# Nanobody variants against a UPF0033 domain-containing protein

The target is a UPF0033 domain-containing protein from unclassified Desulfobacteraceae.

Target sequence: MLQKNIHHLDIRGAIAPITFLQVNRAFREMKHGEILEIQGDDADTRQDIFQVMNMFHYQIVGIEDRKTFFRICLKKR

Starting nanobody, numbered sequentially from its first residue: EVQLVESGGGTVQPGGSLRLSCEVSGTFFIILNSGWDRQAPGKQRELVATINGGGSTDYADSVKGRFAISRDKDKNTVYLEMNNLKPEDTAVYYCDVNVINPRTGGASNSWGQGTQVTVSS

The predicted pose of the binder on its target:
């Protein structure tokens, strides 16, 4: 079960405040130790993610950043 | 890139106190989240304490009421105040930070080499 502790959220094309709501809800409902993988498509969206994450306890466990997309893996602590 | 230096470890008697410090340095960084982990010989690394971007704290059950995490934003330093230390607190303690470069948006997780805490009767 490779995906048992990994949640996926694709927010490509989303803008605030939809971005904020999707990330907040996804992360809030996770259990400790679970990972959220977020895919997005621009730097403003990435900045929005970290603003949302200020209210949570987490560890950055993976980042892939390309010209047309990013993938960020966050572990809930 | 950032560098972390942990300090404040040492050997103390049971019931004693220590304050660990984690000084973060580098160019163009903001600390998003930070925490302390520990690892005893032959055991898995475990979360001890964490402080989020808003200053809210959380602790492992085994240290609640005895340990306090805090930070000084002006000094980019994270502290762990450890009181009423017990032999089971013996471990290497690691500071762990998530950082972002406000100029590029690049983010990363960094941790230090650790500082030894030994509680012996």

All structures and binding outcomes on this page were computed, not measured in a laboratory.

## 1. N33H

The likely effect of N33H was that binding got weaker, so the best design so far stayed as it was. N33 sits in CDR1 of the binder, where its small polar side chain rested against Y58 of the target. The model could not place H33 reliably, so no replacement contacts can be described. One possible reason is size: histidine is bulkier than asparagine and may have fitted less easily beside Y58.

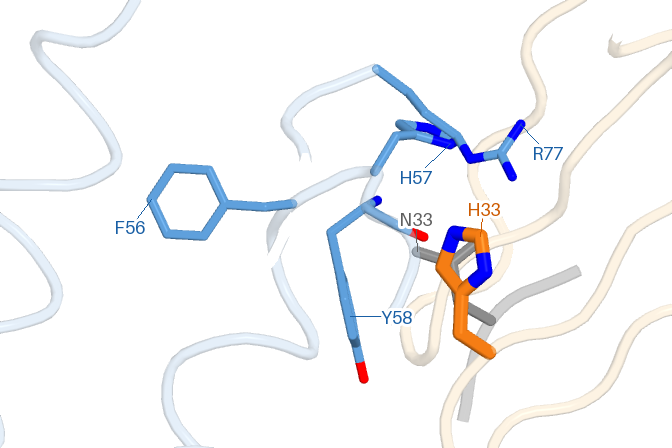
Close-up of N33H, with the old side chain in gray, the new one in orange and the target's F56, H57, Y58 and R77 in blue. The close-ups each come from a single predicted structure, whose polar contacts are dashed; the text goes by what most predictions agree on, which may be fewer bonds.

## 2. T50I and I100F

Curator note: with T50I and I100F in place, the binder plausibly bound the target much worse. Neither swap was kept. T50, in CDR2, both touched the target's H57 and hydrogen-bonded to it. I100, in CDR3, made only slight contact with the target's F50. The variant's pose was too uncertain to show what either new side chain did. Isoleucine cannot make a side-chain hydrogen bond, so losing the polar link to H57 may have contributed, but the two swaps were not separated.

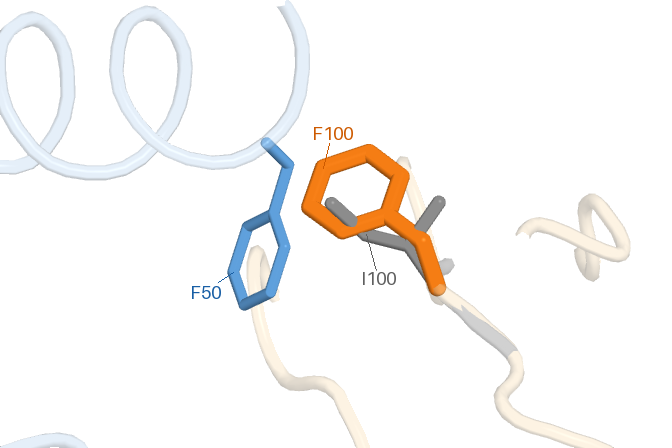
Close-up of I100F, with the variant laid onto the earlier design's pose and the target's F50 drawn.

## 3. P102R

According to the prediction, the P102R variant bound the target about as well as the best design so far, which was left unchanged. P102 lies in CDR3 but had no lasting contact with the target, and R102 found none either. That probably explains the result: even a long, charged side chain has little influence on an interface it does not meet.

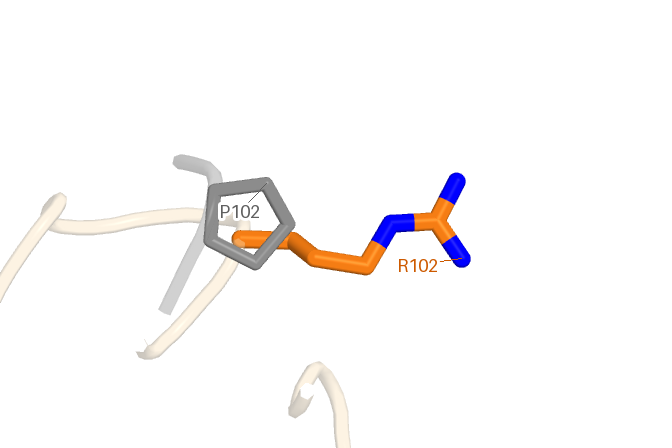
Close-up of P102R, where no target residue is close enough to be drawn.

## 4. N33Y

N33Y appeared to impair binding to the target severely, by prediction, and was not carried forward. The swap returned to the CDR1 position beside the target's Y58, this time with a large aromatic side chain. Again the model gave no dependable placement, so the fate of the Y58 contact is unknown. Tyrosine is much larger than asparagine, and crowding is a reasonable guess, in line with the smaller predicted loss for histidine here.

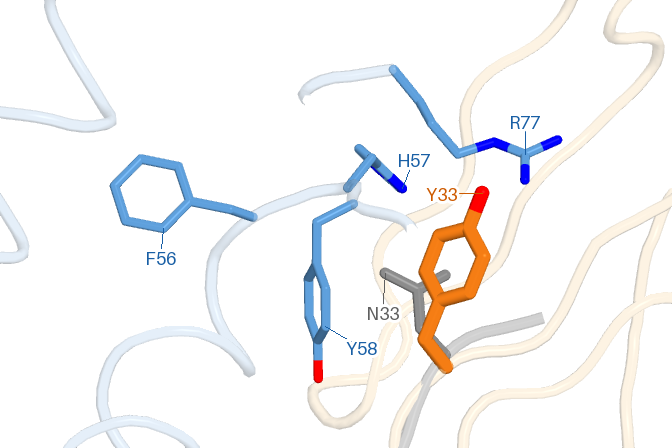
Close-up of N33Y, with the target's F56, H57, Y58 and R77 drawn.

## 5. D58L

A change was made to the binder: D58L. The predicted outcome for binding was an improvement, and L58 was carried forward into the new best design. Position 58 is in CDR2, where D58 lay against the target's H57. L58 kept that contact but replaced a charged side chain with an apolar one. Leucine probably suits the side of the H57 ring better, since aspartate's charge had no partner among the contacts seen here.

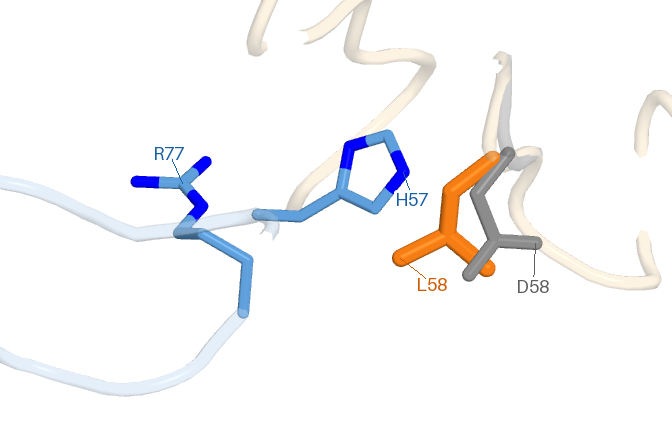
Close-up of D58L, with the target's H57 and R77 drawn.

## 6. L32I and N109M

The likely effect of L32I and N109M together was that binding got weaker, and the best design so far was retained. In CDR1, I32 preserved the apolar contact that L32 had made with the target's F50. In CDR3, N109 had rested against I60, whereas M109 only grazed it. The side chain of N98 also lost its hydrogen bond to the backbone of I60. The looser hold around I60 may account for the predicted loss, although the pair was not tested apart.

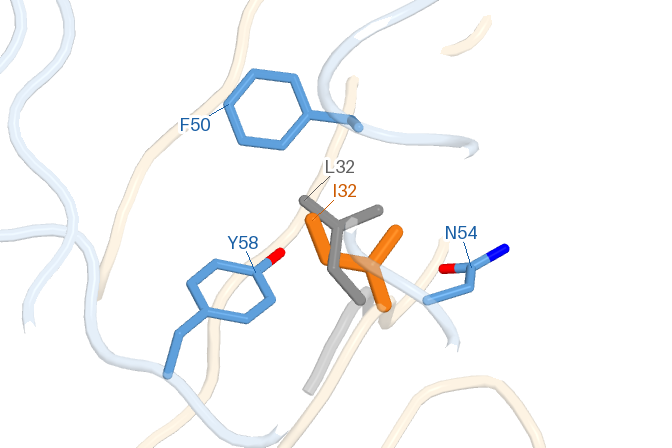
Close-up of L32I, with the target's F50, N54 and Y58 drawn.

## 7. L32A and D96Y

Curator note: with L32A and D96Y in place, the binder plausibly bound the target worse, and neither swap was kept. L32 had covered the target's F50; the much smaller A32 left it and made only marginal contact with N54 and Y58. In CDR3, D96 had touched Q59 and R77 lightly, while Y96 settled against R77. I100 moved onto F50, perhaps filling part of the gap. The likeliest weakness is the apolar surface lost at position 32, though the effect of Y96 cannot be separated from it.

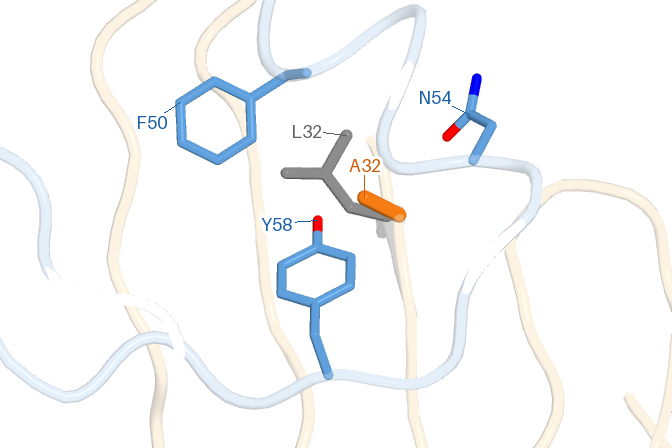
Close-up of L32A, with the target's F50, N54 and Y58 drawn.

## 8. T50L and S108M

According to the prediction, the variant with T50L and S108M bound the target much worse than the best design so far, which did not change. T50 had touched and hydrogen-bonded to the target's H57. L50 touched both H57 and R77, but without the hydrogen bond. N52 also lost its side-chain bond to the backbone of M55. In CDR3, S108 had brushed I60, and M108 only brushed I60 and I63. The added apolar contact probably did not repay the lost polar ones, but the share due to each swap is unknown.

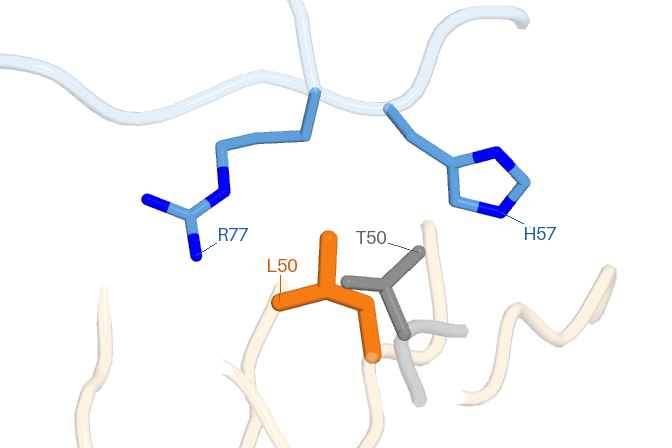
Close-up of T50L, with the target's H57 and R77 drawn.

## 9. A107V

A107V appeared to have no real effect on predicted binding to the target, and A107 remained in the best design so far. This CDR3 residue had sat against F50. The larger V107 reached R46, F50 and I60, and I100 gained a contact with the target's Q47. Elsewhere, T50 shifted from H57 to R77, N98 lost its hydrogen bond to the backbone of I60, and N109 came away from I60. The extra apolar contact was probably offset by these losses.

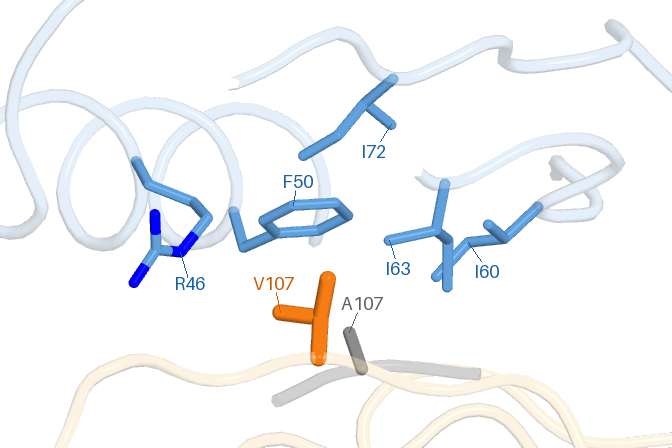
Close-up of A107V, with the target's R46, F50, I60, I63 and I72 drawn.

## 10. L58M

A change was made to the binder: L58M. The predicted outcome for binding was essentially no change, so L58 stayed. In CDR2, L58 lay against the target's H57; M58 did the same and also touched R77. Both side chains are apolar and similar in size, which probably explains why one could stand in for the other. The additional R77 contact brought no visible predicted gain.

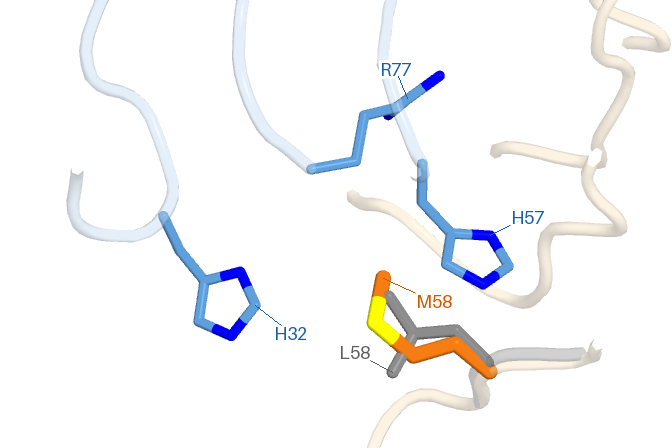
Close-up of L58M, with the target's H32, H57 and R77 drawn.

## 11. N98D and G106E

The likely effect of N98D and G106E together was that binding got stronger, and both were carried forward. In CDR3, the N98 side chain had hydrogen-bonded to the backbone of Y58 and I60 while resting on I60. D98 kept the bond to the I60 backbone, gave up the one to Y58, and lay against Q59 and I60. G106 had no lasting target contact; E106 came just within reach of R46 and D65.

Other contacts shifted too. N33 gained a hydrogen bond to Y58, L58 reached R77, and G54 replaced G53 in a backbone-to-backbone bond with N54, while W111 left Q59. Negative charge near R46 may have helped, but D65 is also negative, and the two swaps were not isolated.

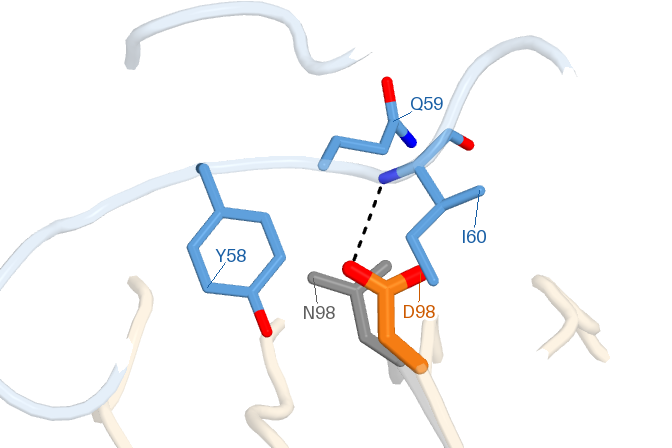
Close-up of N98D, with the target's Y58, Q59 and I60 drawn.

## 12. T50N and G53S

Curator note: with T50N and G53S in place, the binder plausibly bound the target worse, and both were left out. By this stage T50 touched H57 without hydrogen-bonding to it. N50 formed such a bond, and S53 formed another to N54, which G53 had only grazed. In exchange, N33 lost its bond to Y58, N52 its side-chain bond to the M55 backbone, and G54 its backbone pairing with N54. The new polar contacts probably did not make up for those lost elsewhere.

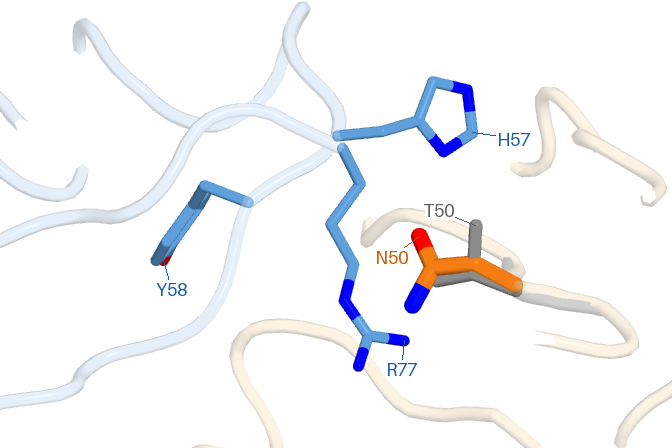
Close-up of T50N, with the target's H57, Y58 and R77 drawn.

## 13. G53R

According to the prediction, the G53R variant bound the target worse than the best design so far, and G53 was retained. This CDR2 glycine had only slight contact with N54, while R53 lay firmly against it. N33 now bonded to the backbone of Y58, and S56 gained a hydrogen bond to H57, but G54 lost its backbone pairing with N54. On contacts alone the decline is not well explained. The bulk of arginine may have disturbed a loop that favors glycine.

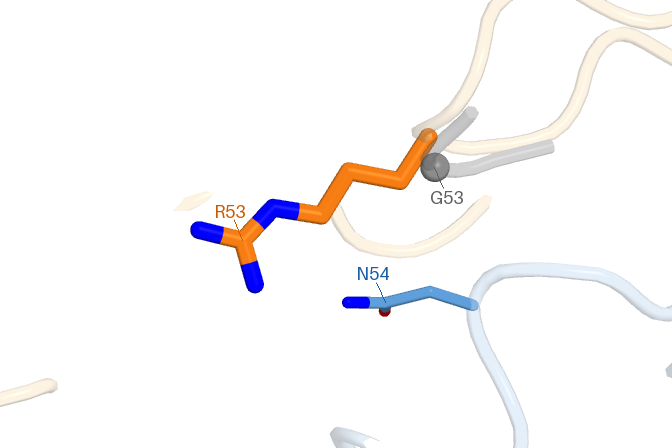
Close-up of G53R, with the target's N54 drawn.

## 14. L32Y and N109G

L32Y and N109G together appeared to impair predicted binding to the target severely, and neither was adopted. L32 had covered F50 from CDR1, and N109 had rested on I60 from CDR3. No trustworthy placement emerged for Y32 or G109, so their contacts cannot be compared. Glycine has no side chain to cover I60, and tyrosine is larger and more polar than leucine. Either could have contributed, and the result does not separate them.

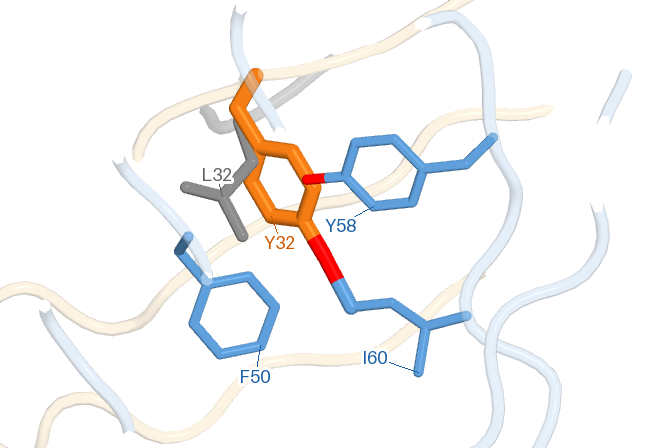
Close-up of L32Y, with the target's F50, Y58 and I60 drawn.

## 15. S56T and T104W

A change was made to the binder: S56T and T104W. The predicted outcome for binding was a decline, so the best design so far stood. In CDR2, T56 grazed H57 just as S56 had. In CDR3, the hydrogen bond from the backbone of residue 104 to R46 survived the swap to tryptophan. The only notable loss was the contact between L58 and R77. These contacts do not fully explain the decline, though the bulk of tryptophan may have been a burden.

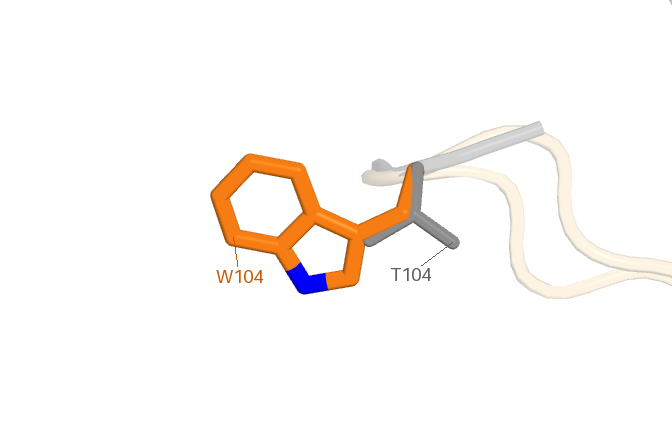
Close-up of T104W, where no target residue is close enough to be drawn.

## 16. T50L and T104L

The likely effect of T50L and T104L together was that binding got much weaker, and neither was kept. L50 held on to H57 and added R77, while the backbone of L104 kept its hydrogen bond to R46. N33 gained a bond to the Y58 backbone, and S56 gained bonds to H57. Against that, D37 lost its salt bridge with R77, N52 its bond to the M55 backbone, and G54 its pairing with N54. An apolar leucine beside charged R77 may have been a poor exchange for the salt bridge.

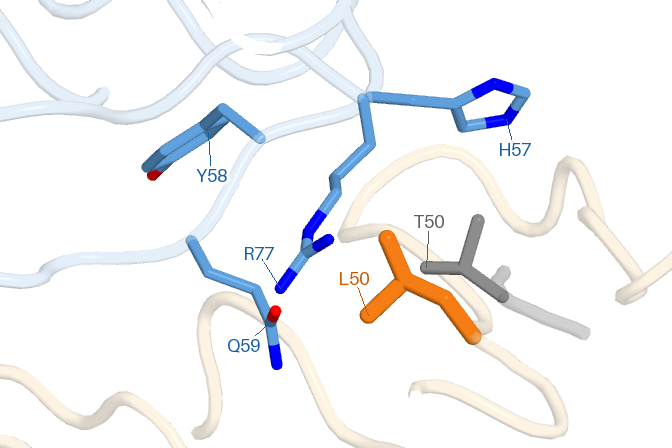
Close-up of T50L, with the target's H57, Y58, Q59 and R77 drawn.

## 17. N52K and E106R

Curator note: with N52K and E106R in place, the binder plausibly bound the target much worse, and both were dropped. In CDR2, the N52 side chain had hydrogen-bonded to the backbone of N54 and M55 while touching H57. In CDR3, E106 had skirted R46 and D65. Neither replacement could be placed with confidence. Lysine is longer and positively charged, so it probably could not reproduce asparagine's compact polar contacts, but the reversal of charge at 106 may also have mattered.

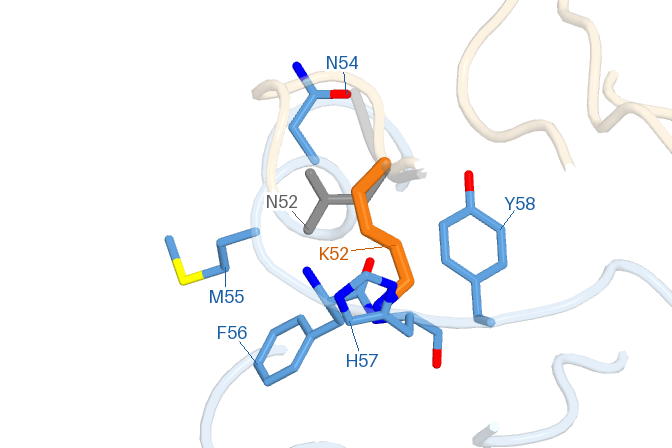
Close-up of N52K, with the variant laid onto the earlier design's pose and the target's N54, M55, F56, H57 and Y58 drawn.

## 18. N33H

According to the prediction, the N33H variant bound the target about as well as the best design so far, which kept N33. Here N33 both touched and hydrogen-bonded to Y58. H33 touched H57 and Y58 and bonded to the backbone of Y58. N52 and G53 gained contacts with N54, and D98 gained one with Y58, while I100 left F50. Histidine can also form polar contacts, which may be why it was tolerated in this altered interface, unlike in the starting design.

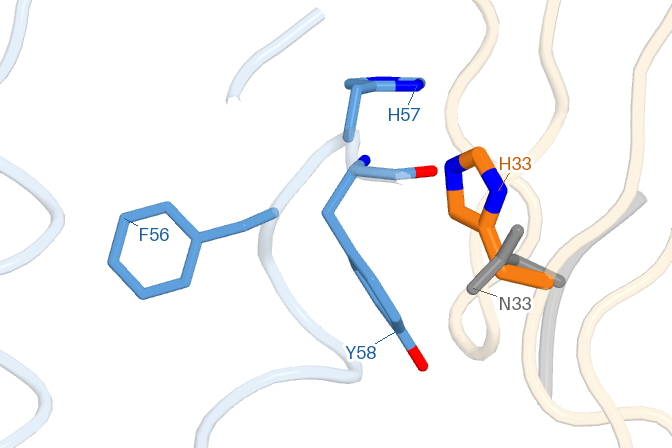
Close-up of N33H, with the target's F56, H57 and Y58 drawn.

## 19. D96N and A107V

D96N and A107V together appeared to improve predicted binding to the target, and both were carried forward. In CDR3, N96 kept the hydrogen bond that D96 had made to Q59, without the negative charge. V107 extended the F50 contact of A107 to R46, I60 and I63, although I100 lost its hold on F50. The larger apolar surface of valine probably helped. Still, A107V alone had made no clear difference in an earlier background, so the gain may depend on D96N, on the other changes since, or on both.

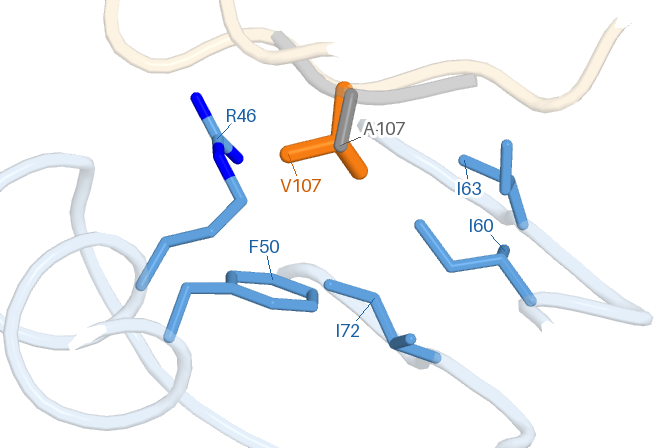
Close-up of A107V, with the target's R46, F50, I60, I63 and I72 drawn.

## The final design

The overall best design was the one produced by the last variant, carrying D58L, N98D, G106E, D96N and A107V. It was predicted to bind far better than the starting nanobody.

Final nanobody sequence: EVQLVESGGGTVQPGGSLRLSCEVSGTFFIILNSGWDRQAPGKQRELVATINGGGSTLYADSVKGRFAISRDKDKNTVYLEMNNLKPEDTAVYYCNVDVINPRTGEVSNSWGQGTQVTVSS

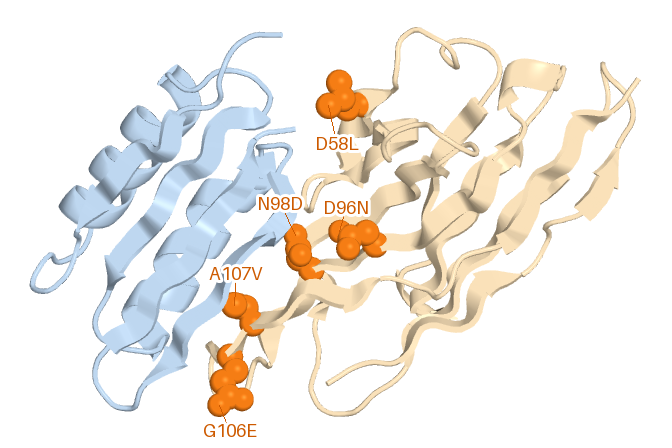
The whole final complex, with the target in pale blue, the binder in pale orange and the side chains that differ from the start as orange spheres.

## What this target wants from a binder

The predictions favor apolar side chains facing the target's F50, I60 and I63. L32 covers F50, and V107 spans all three. Every replacement tried at 32 came with a predicted loss, but always alongside a second swap, so the preference for leucine is likely, not proven. Valine at 107 helped only in the later, paired test.

Position 58 gives the clearest lesson: an apolar side chain against H57 was favored over aspartate, and leucine and methionine were about equal.

Compact polar groups suit the neighboring stretch. N52 bonds to the M55 backbone, N96 to Q59, and D98 to the I60 backbone. Position 33 favors small asparagine; histidine was tolerated only in the later design, and tyrosine fared badly. T50 is best left alone on present evidence, since isoleucine, leucine and asparagine all accompanied declines, though never as single swaps.

The backbones of T104 and G105 hold R46. Large apolar side chains at 104 kept that bond, yet appeared only in weaker predicted variants. D37 and L47 meet R77 and were never varied, so keeping them is the cautious choice. E106 arrived with a predicted gain, but it sits near the like-charged D65 and remains an open question.

The predictions advise against bulk at positions 33 and 53, and against giving up polar bonds around N54, M55 and H57 for extra surface contact. Changes at P102, which faces no target residue, are unlikely to matter much.